# Minibinder edits against a Bacteroidota PF14869 domain protein

The target is a PF14869 domain protein from Bacteroidota.

Target sequence: MCFYVSASPDMIGELKPSNSFKVLSDNGKFVNMTVIPNRGAIIIGSGTYEISSDSIYVEHVEKSLDLPQLTGADNILYFTLKDDAELMVLKYFIKNDRQGNEINTWCYETWKRVNMPTTYPKDLVR

Starting binder: MKYSLWLPEPHDATEEEIDEAVRELEEAVDKMLEEGDEELEEYFSEEDKIRILLAIKEYLRSR

In silico complex, binder last:
Amino acid sequence: MCFYVSASPDMIGELKPSNSFKVLSDNGKFVNMTVIPNRGAIIIGSGTYEISSDSIYVEHVEKSLDLPQLTGADNILYFTLKDDAELMVLKYFIKNDRQGNEINTWCYETWKRVNMPTTYPKDLVR
Amino acid sequence: MKYSLWLPEPHDATEEEIDEAVRELEEAVDKMLEEGDEELEEYFSEEDKIRILLAIKEYLRSR
């Protein structure tokens, strides 16, 4: 299930991601997963990432179930950290939806940091 | 290995929608902790899988 912000929203804008998780590791790997009740986890995206600036990181996508055309490609994410890095606001562009329809829209997501038992990167920019 | 774990923060969700999502997610996490999860085990060590799941559960309890 994905979070959408659409310029032509008819059906897409009614879905809210509430069971999706983003994991960024300090060895430069990312995992996007969804948890489905009565099913468990589905890894919807994975690969490596690198931080390009104070406001941009790039995902080098190895797997993408949502947007299969991203497999083997790069996804550019514009990010803003707020509230002493407790919130991360992401902005990225999608050209097509899952069905292949051209939607050419900017998506905005707000993510809340979850406290981990061990250390994790204090600053996504690094 | 260290991780940064992020959950979505919905802008326009009602309190009831958030409460329902929290209940469903906590149940799923409990099941994954009890029974394991093949997908997570492919990407994470057993220790990291458990750590991630416990962190999610603690966050959900503290909301």

All structures and binding outcomes here come from prediction, not measurement.

## The binder's strand and first two helices

The starting design is the initial reference, the best design so far. The first candidate carries L7A+L25R+K31L. Binder L7, in the strand, touches target F21 and V114 and shares a backbone hydrogen bond with K112; in helix 1, L25 meets target V35 and K31 grazes target N38. The modelled interaction gets weaker, so the edits are dropped. The pose shifts, A7 loses target V114, and R25 hydrogen-bonds to target S20 and forms a salt bridge with D66. Lost nonpolar packing may outweigh these polar gains, but no single edit can be blamed.

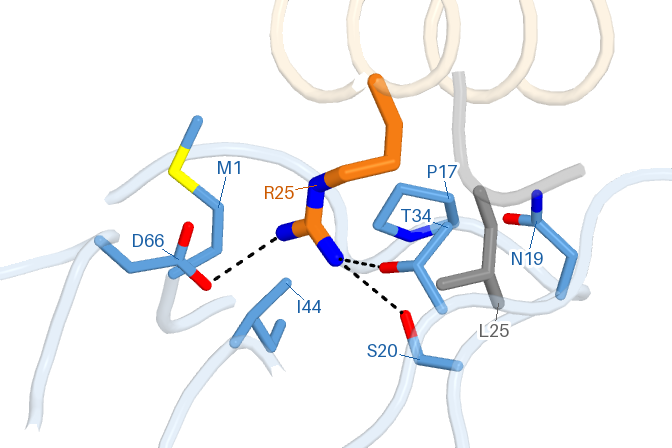
L25R near target S20, T34 and D66, with the old binder overlaid on the new pose (old side chain gray, new orange, target blue). Dashes in these pictures mark polar contacts in a single prediction; a bond that most other predictions lack is treated as absent in the text.

F44W changes a binder loop residue resting on target V23 and V31. This weakens the modelled interaction and is not kept. W44 also reaches target M33, while binder L40 loses that contact, so the larger ring may be displacing a neighbor.

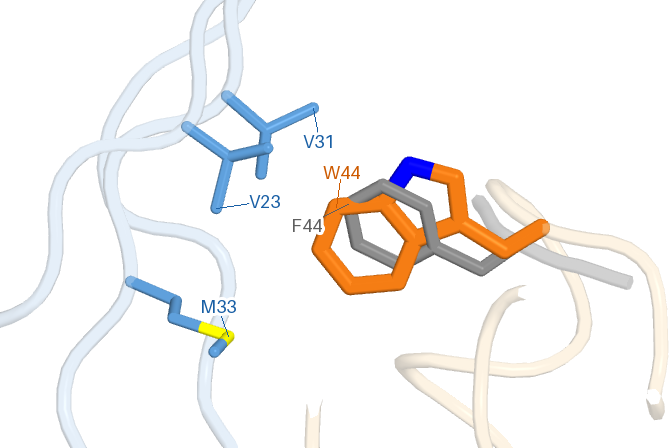
F44W beside target V23, V31 and M33.

In binder helix 2, Y43L replaces a ring lying against target V31, I43 and S46. The modelled interaction comes out weaker, and Y43 stays. Leucine keeps target V31 and I43 and adds a backbone hydrogen bond to K29, but loses S46. Tyrosine probably covers this strand surface better.

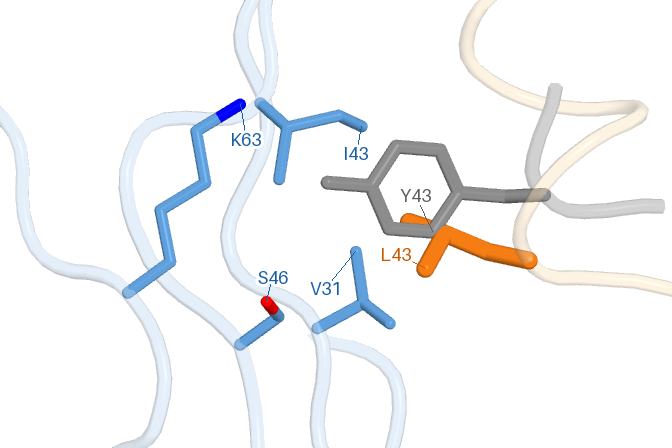
Y43L with target V31, I43 and S46.

L25Q puts an amide where binder helix 1 meets target V35. The modelled interaction is about unchanged, and the reference stands. Glutamine still touches V35, suggesting that this contact does not require a fully nonpolar side chain.

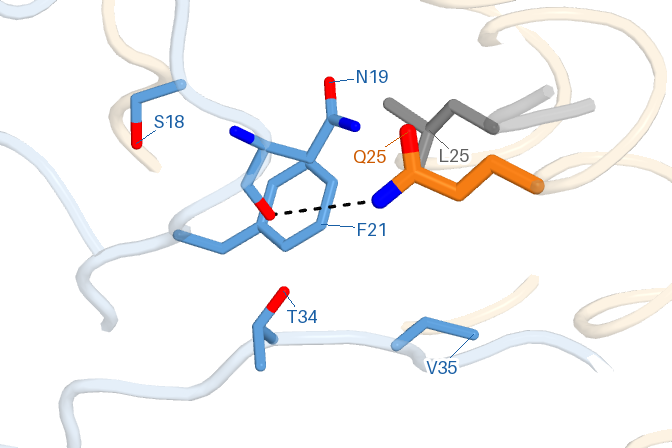
L25Q near target N19, T34 and V35.

Y3W enlarges a binder strand residue that contacts target S25. The result is a weaker modelled interaction, and the edit is discarded. W3 spans target V23, L24 and S25, but the pose moves, costing binder D37 its hydrogen bond and L40 its packing with target A41. Fitting the bulky ring may disturb distant contacts.

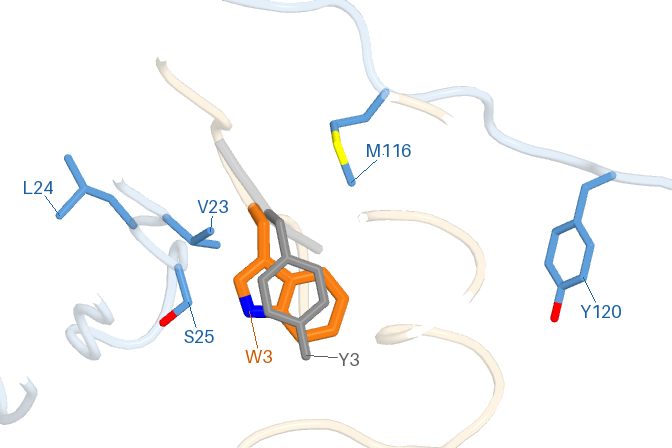
Y3W against target V23, L24 and S25.

With F44M, a flexible chain replaces the binder ring on target V23 and V31. The modelled interaction holds about level, and F44 is retained. Methionine only brushes V23, but in the shifted pose binder A28 reaches target V35 and G40, which may compensate.

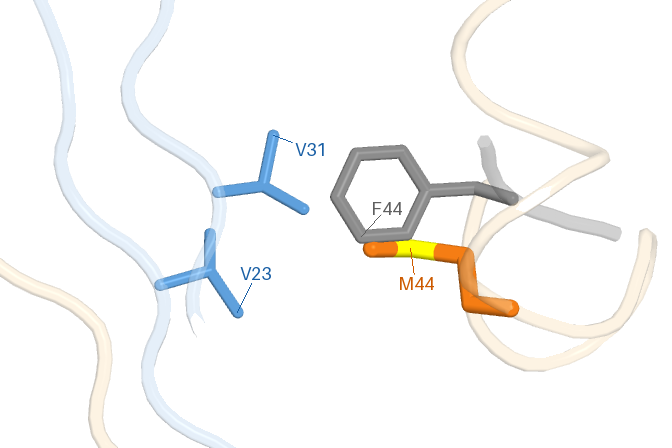
F44M beside target V23 and V31.

Y3F removes the hydroxyl from the binder tyrosine at target S25. Little changes in the modelled interaction's strength, so the reference remains. Binder F3 contacts target V23, S25 and M116. The hydroxyl appears dispensable, and a single ring seems to fit better than tryptophan.

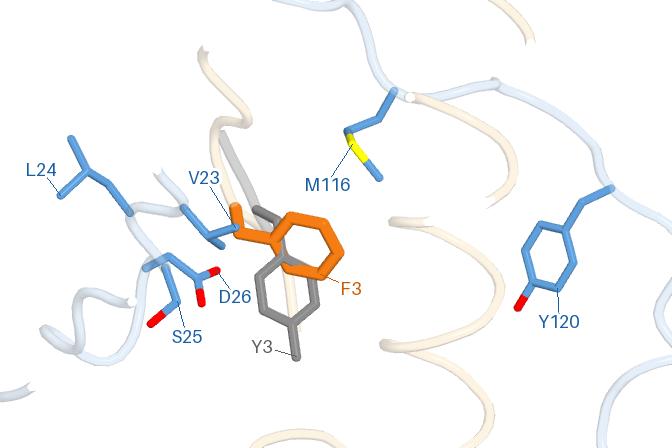
Y3F among target V23, S25 and M116.

Binder M32, in helix 1, lies against target V35, G40 and A41. M32N leaves the modelled interaction about as strong and is not adopted. Asparagine keeps G40 and hydrogen-bonds to the backbone of target R39 and A41, plausibly an even trade for the lost packing.

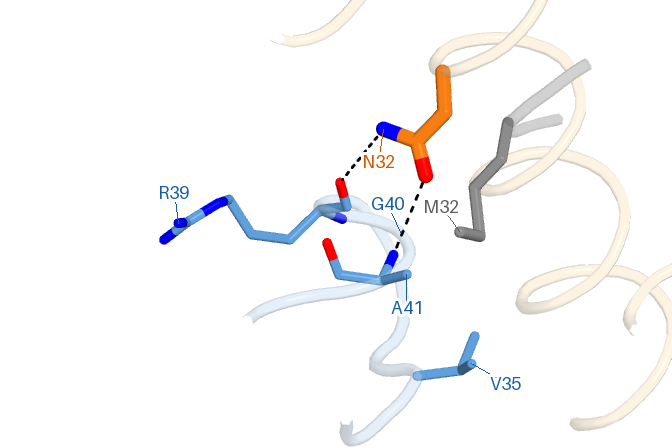
M32N near target V35, R39, G40 and A41.

## Helix 3 and the connecting loops

I56S puts a small polar residue where binder helix 3 rests on target F21. The modelled interaction gets far weaker, and the edit is rejected. No reliable pose emerges, so new contacts cannot be read. A likely cause is the loss of hydrophobic cover for the F21 ring.

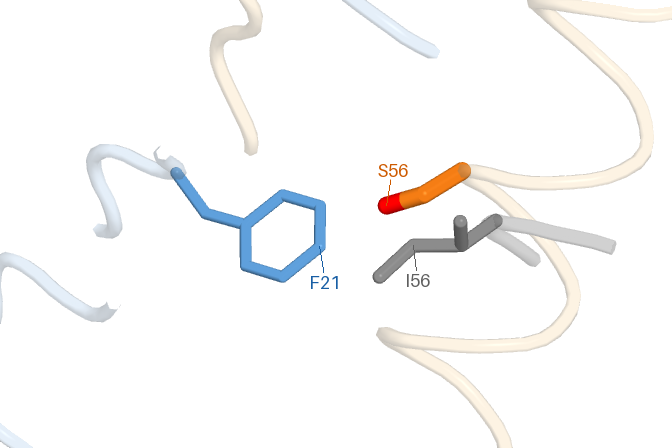
I56S with target F21.

The next candidate is E9S+F44L+I52Y. Binder E9, in a loop, touches target T110 and pairs with its backbone; F44 meets target V23 and V31; and I52, in helix 3, skims target V23, M33 and M116. A far weaker modelled interaction rules this set out. The binder cannot be placed with confidence. Tyrosine might crowd the interface, but its effect cannot be separated from the others.

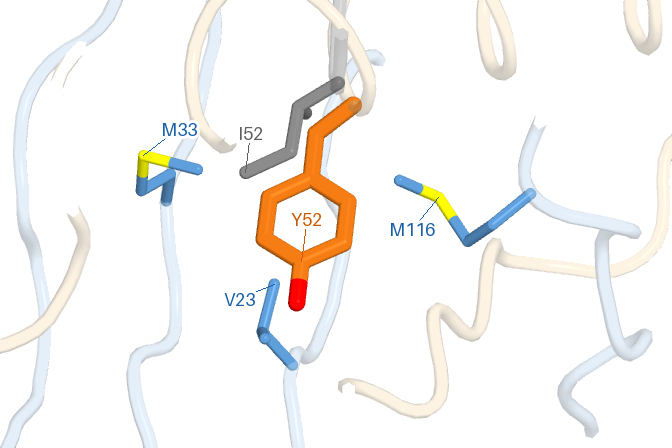
I52Y with target V23, M33 and M116.

D37M alters a binder loop residue that touches target A41 and hydrogen-bonds to its backbone. The modelled interaction stays much the same, and the reference holds. The pose shifts and M37 settles against target M33 and I42, so nonpolar contact may offset the missing bond.

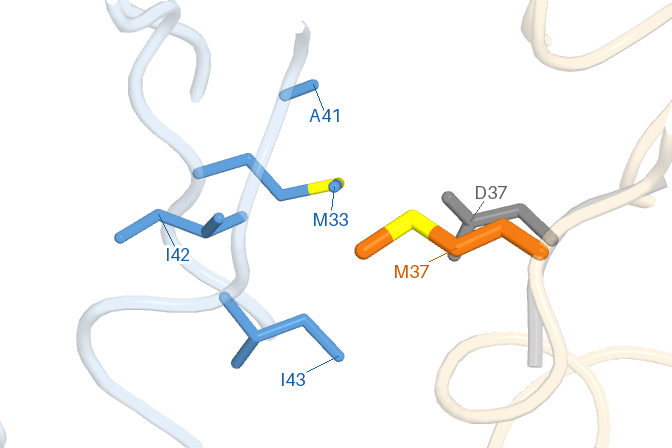
D37M near target M33, A41 and I42, with the old binder overlaid on the new pose.

## The strand's end, the loops and helix 1

L7I+P8L+H11P changes the end of the binder strand and the following loop. L7 contacts target F21, V114 and the K112 backbone, P8 touches target S18, S20 and W111, and H11 has no consistent partner. The modelled interaction gets stronger, and this candidate becomes the reference. I7 keeps leucine's contacts and adds packing against target K112. L8 pairs with the backbone of target S20 and touches E109 and W111, while P11 reaches target F3. Unlike proline, leucine has a backbone NH to donate, which may extend the strand pairing, though the gain belongs to the edits together.

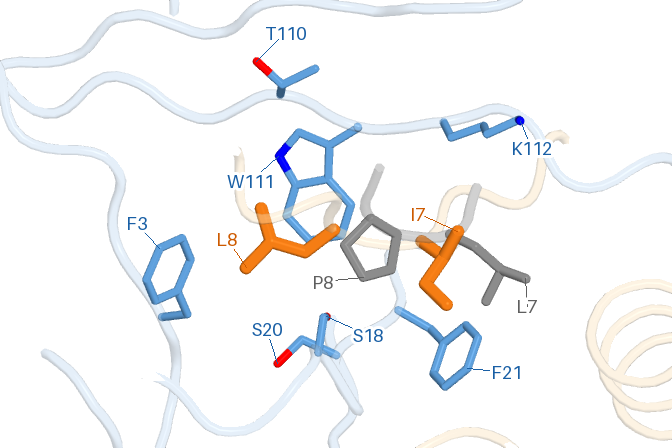
P8L and L7I with target S20, F21, W111 and K112.

D37N neutralizes the binder aspartate bonded to the backbone of target A41. The modelled interaction is essentially unchanged, so D37 stays. Asparagine touches A41 without the hydrogen bond. Together with D37M, this suggests that the bond and the charge are both dispensable.

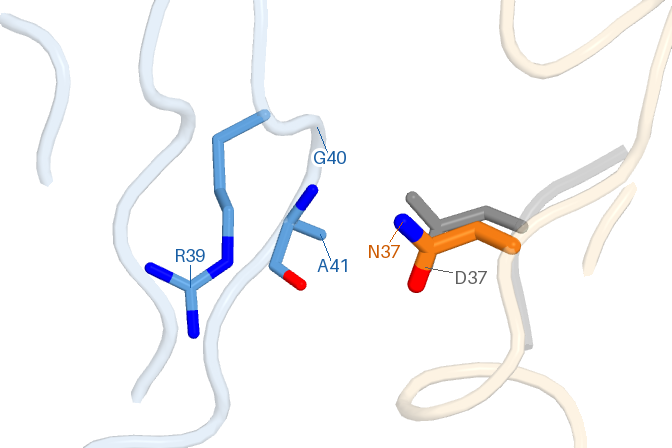
D37N beside target R39, G40 and A41.

A21K lengthens a residue in binder helix 1 that has no steady hold on the target. It strengthens the modelled interaction and joins the reference. K21 now lies against target S18. No salt bridge appears, so lysine's reach to this loop may matter more than its charge.

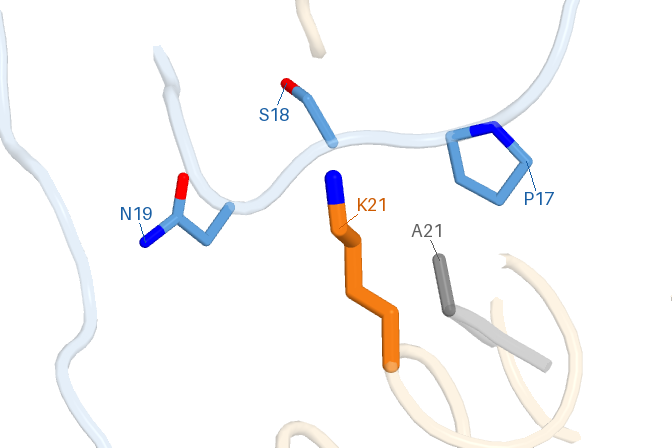
A21K near target P17, S18 and N19.

D12G removes the side chain of a binder loop residue in glancing contact with target I12, G13 and E14. A stronger modelled interaction follows, and the edit is carried forward. G12 forms a backbone hydrogen bond with target E14, binder K21 gains target P17, and binder R63 no longer sits near the like charge of target K112. Glycine's flexibility may let the backbones meet, and removing an acid near E14 could also ease repulsion.

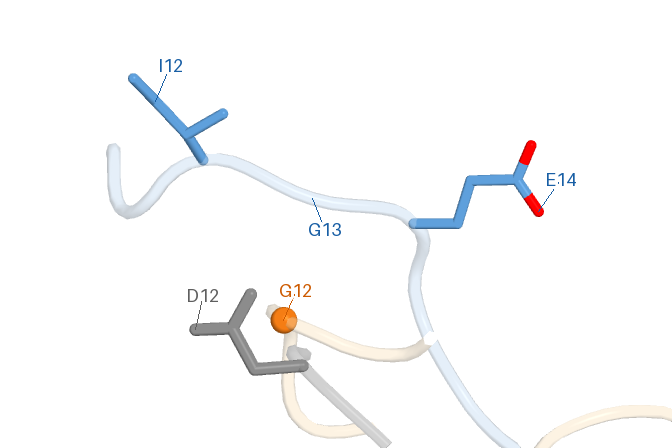
D12G alongside target I12, G13 and E14.

## Around target K112 and V114

Y59M replaces the ring in binder helix 3 that leans on target V114. The modelled interaction weakens, and the reference keeps Y59. Methionine still touches V114, but binder L40 loses target M33 and binder R63 again approaches target K112. The rigid ring may position the helix better, although the local contact does not explain the loss.

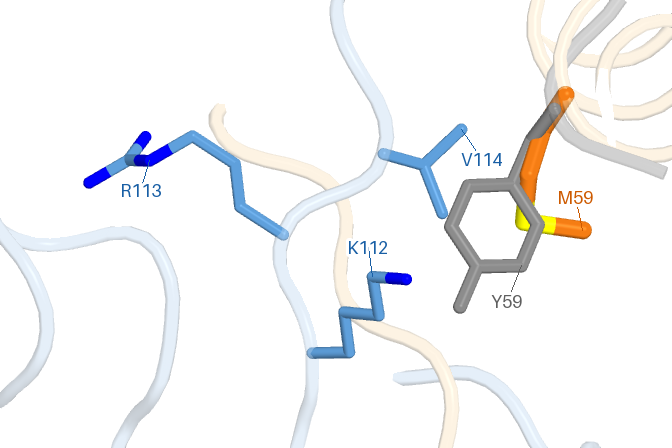
Y59M near target K112, R113 and V114.

I7E introduces a charge into the binder strand, where I7 contacts target P17, F21, K112 and V114 and pairs with the K112 backbone. The modelled interaction gets weaker, and the edit is left out. E7 merely grazes target N19, and the pose shifts enough to break the backbone pairing of binder K2 with target D26. A carboxylate is probably too costly to bury at this largely nonpolar site.

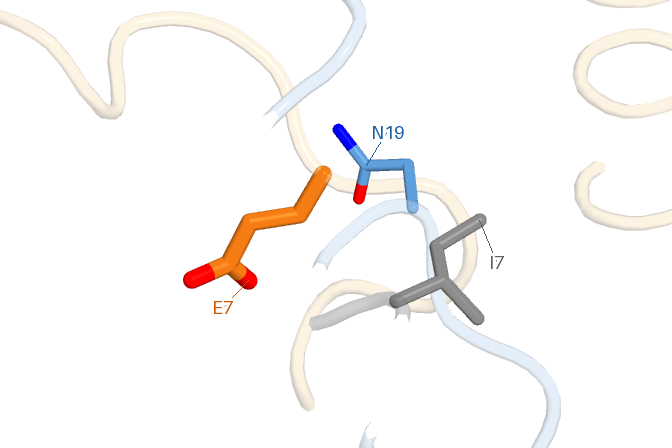
I7E with target N19, the old binder overlaid on the new pose.

## The whole interface

The best design carries L7I+P8L+H11P+D12G+A21K. Its modelled interaction is far stronger than that of the start, and its interface is confidently predicted.

Final binder: MKYSLWILEPPGATEEEIDEKVRELEEAVDKMLEEGDEELEEYFSEEDKIRILLAIKEYLRSR

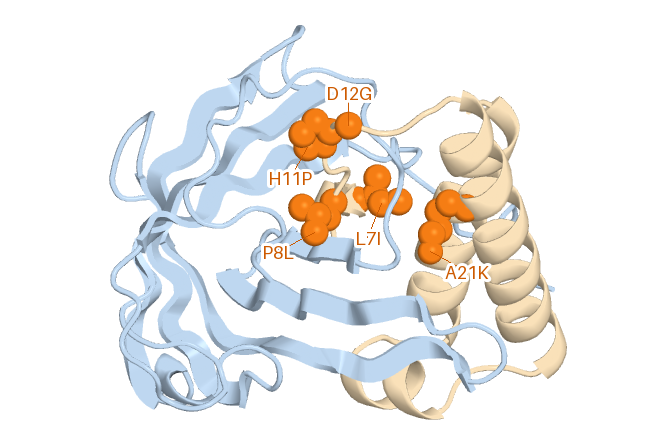
The final complex, with the target pale blue, the binder pale orange and side chains that differ from the start as orange spheres.

The predictions favor a binder strand whose backbone pairs with target S20, K22, L24 and D26 on one side and K112 and V114 on the other. They favor a branched hydrophobic residue at binder position 7, against target F21 and V114, with I7, L8 and P11 supported as a set. Glycine at binder position 12 and a long side chain such as lysine at 21 add contact with the target loop from E14 to N19.

Elsewhere on the binder, they favor hydrophobic I56 over target F21, tyrosine at 43 against target V31 and I43, and tyrosine at 59 against target V114. Binder position 3 accepts tyrosine or phenylalanine, 44 accepts phenylalanine or methionine, and 25, 32 and 37 tolerate neutral amides. The predictions argue against an acid at binder position 7, a small polar residue at 56, and tryptophan at 3 or 44, even though that larger ring touches more of the target.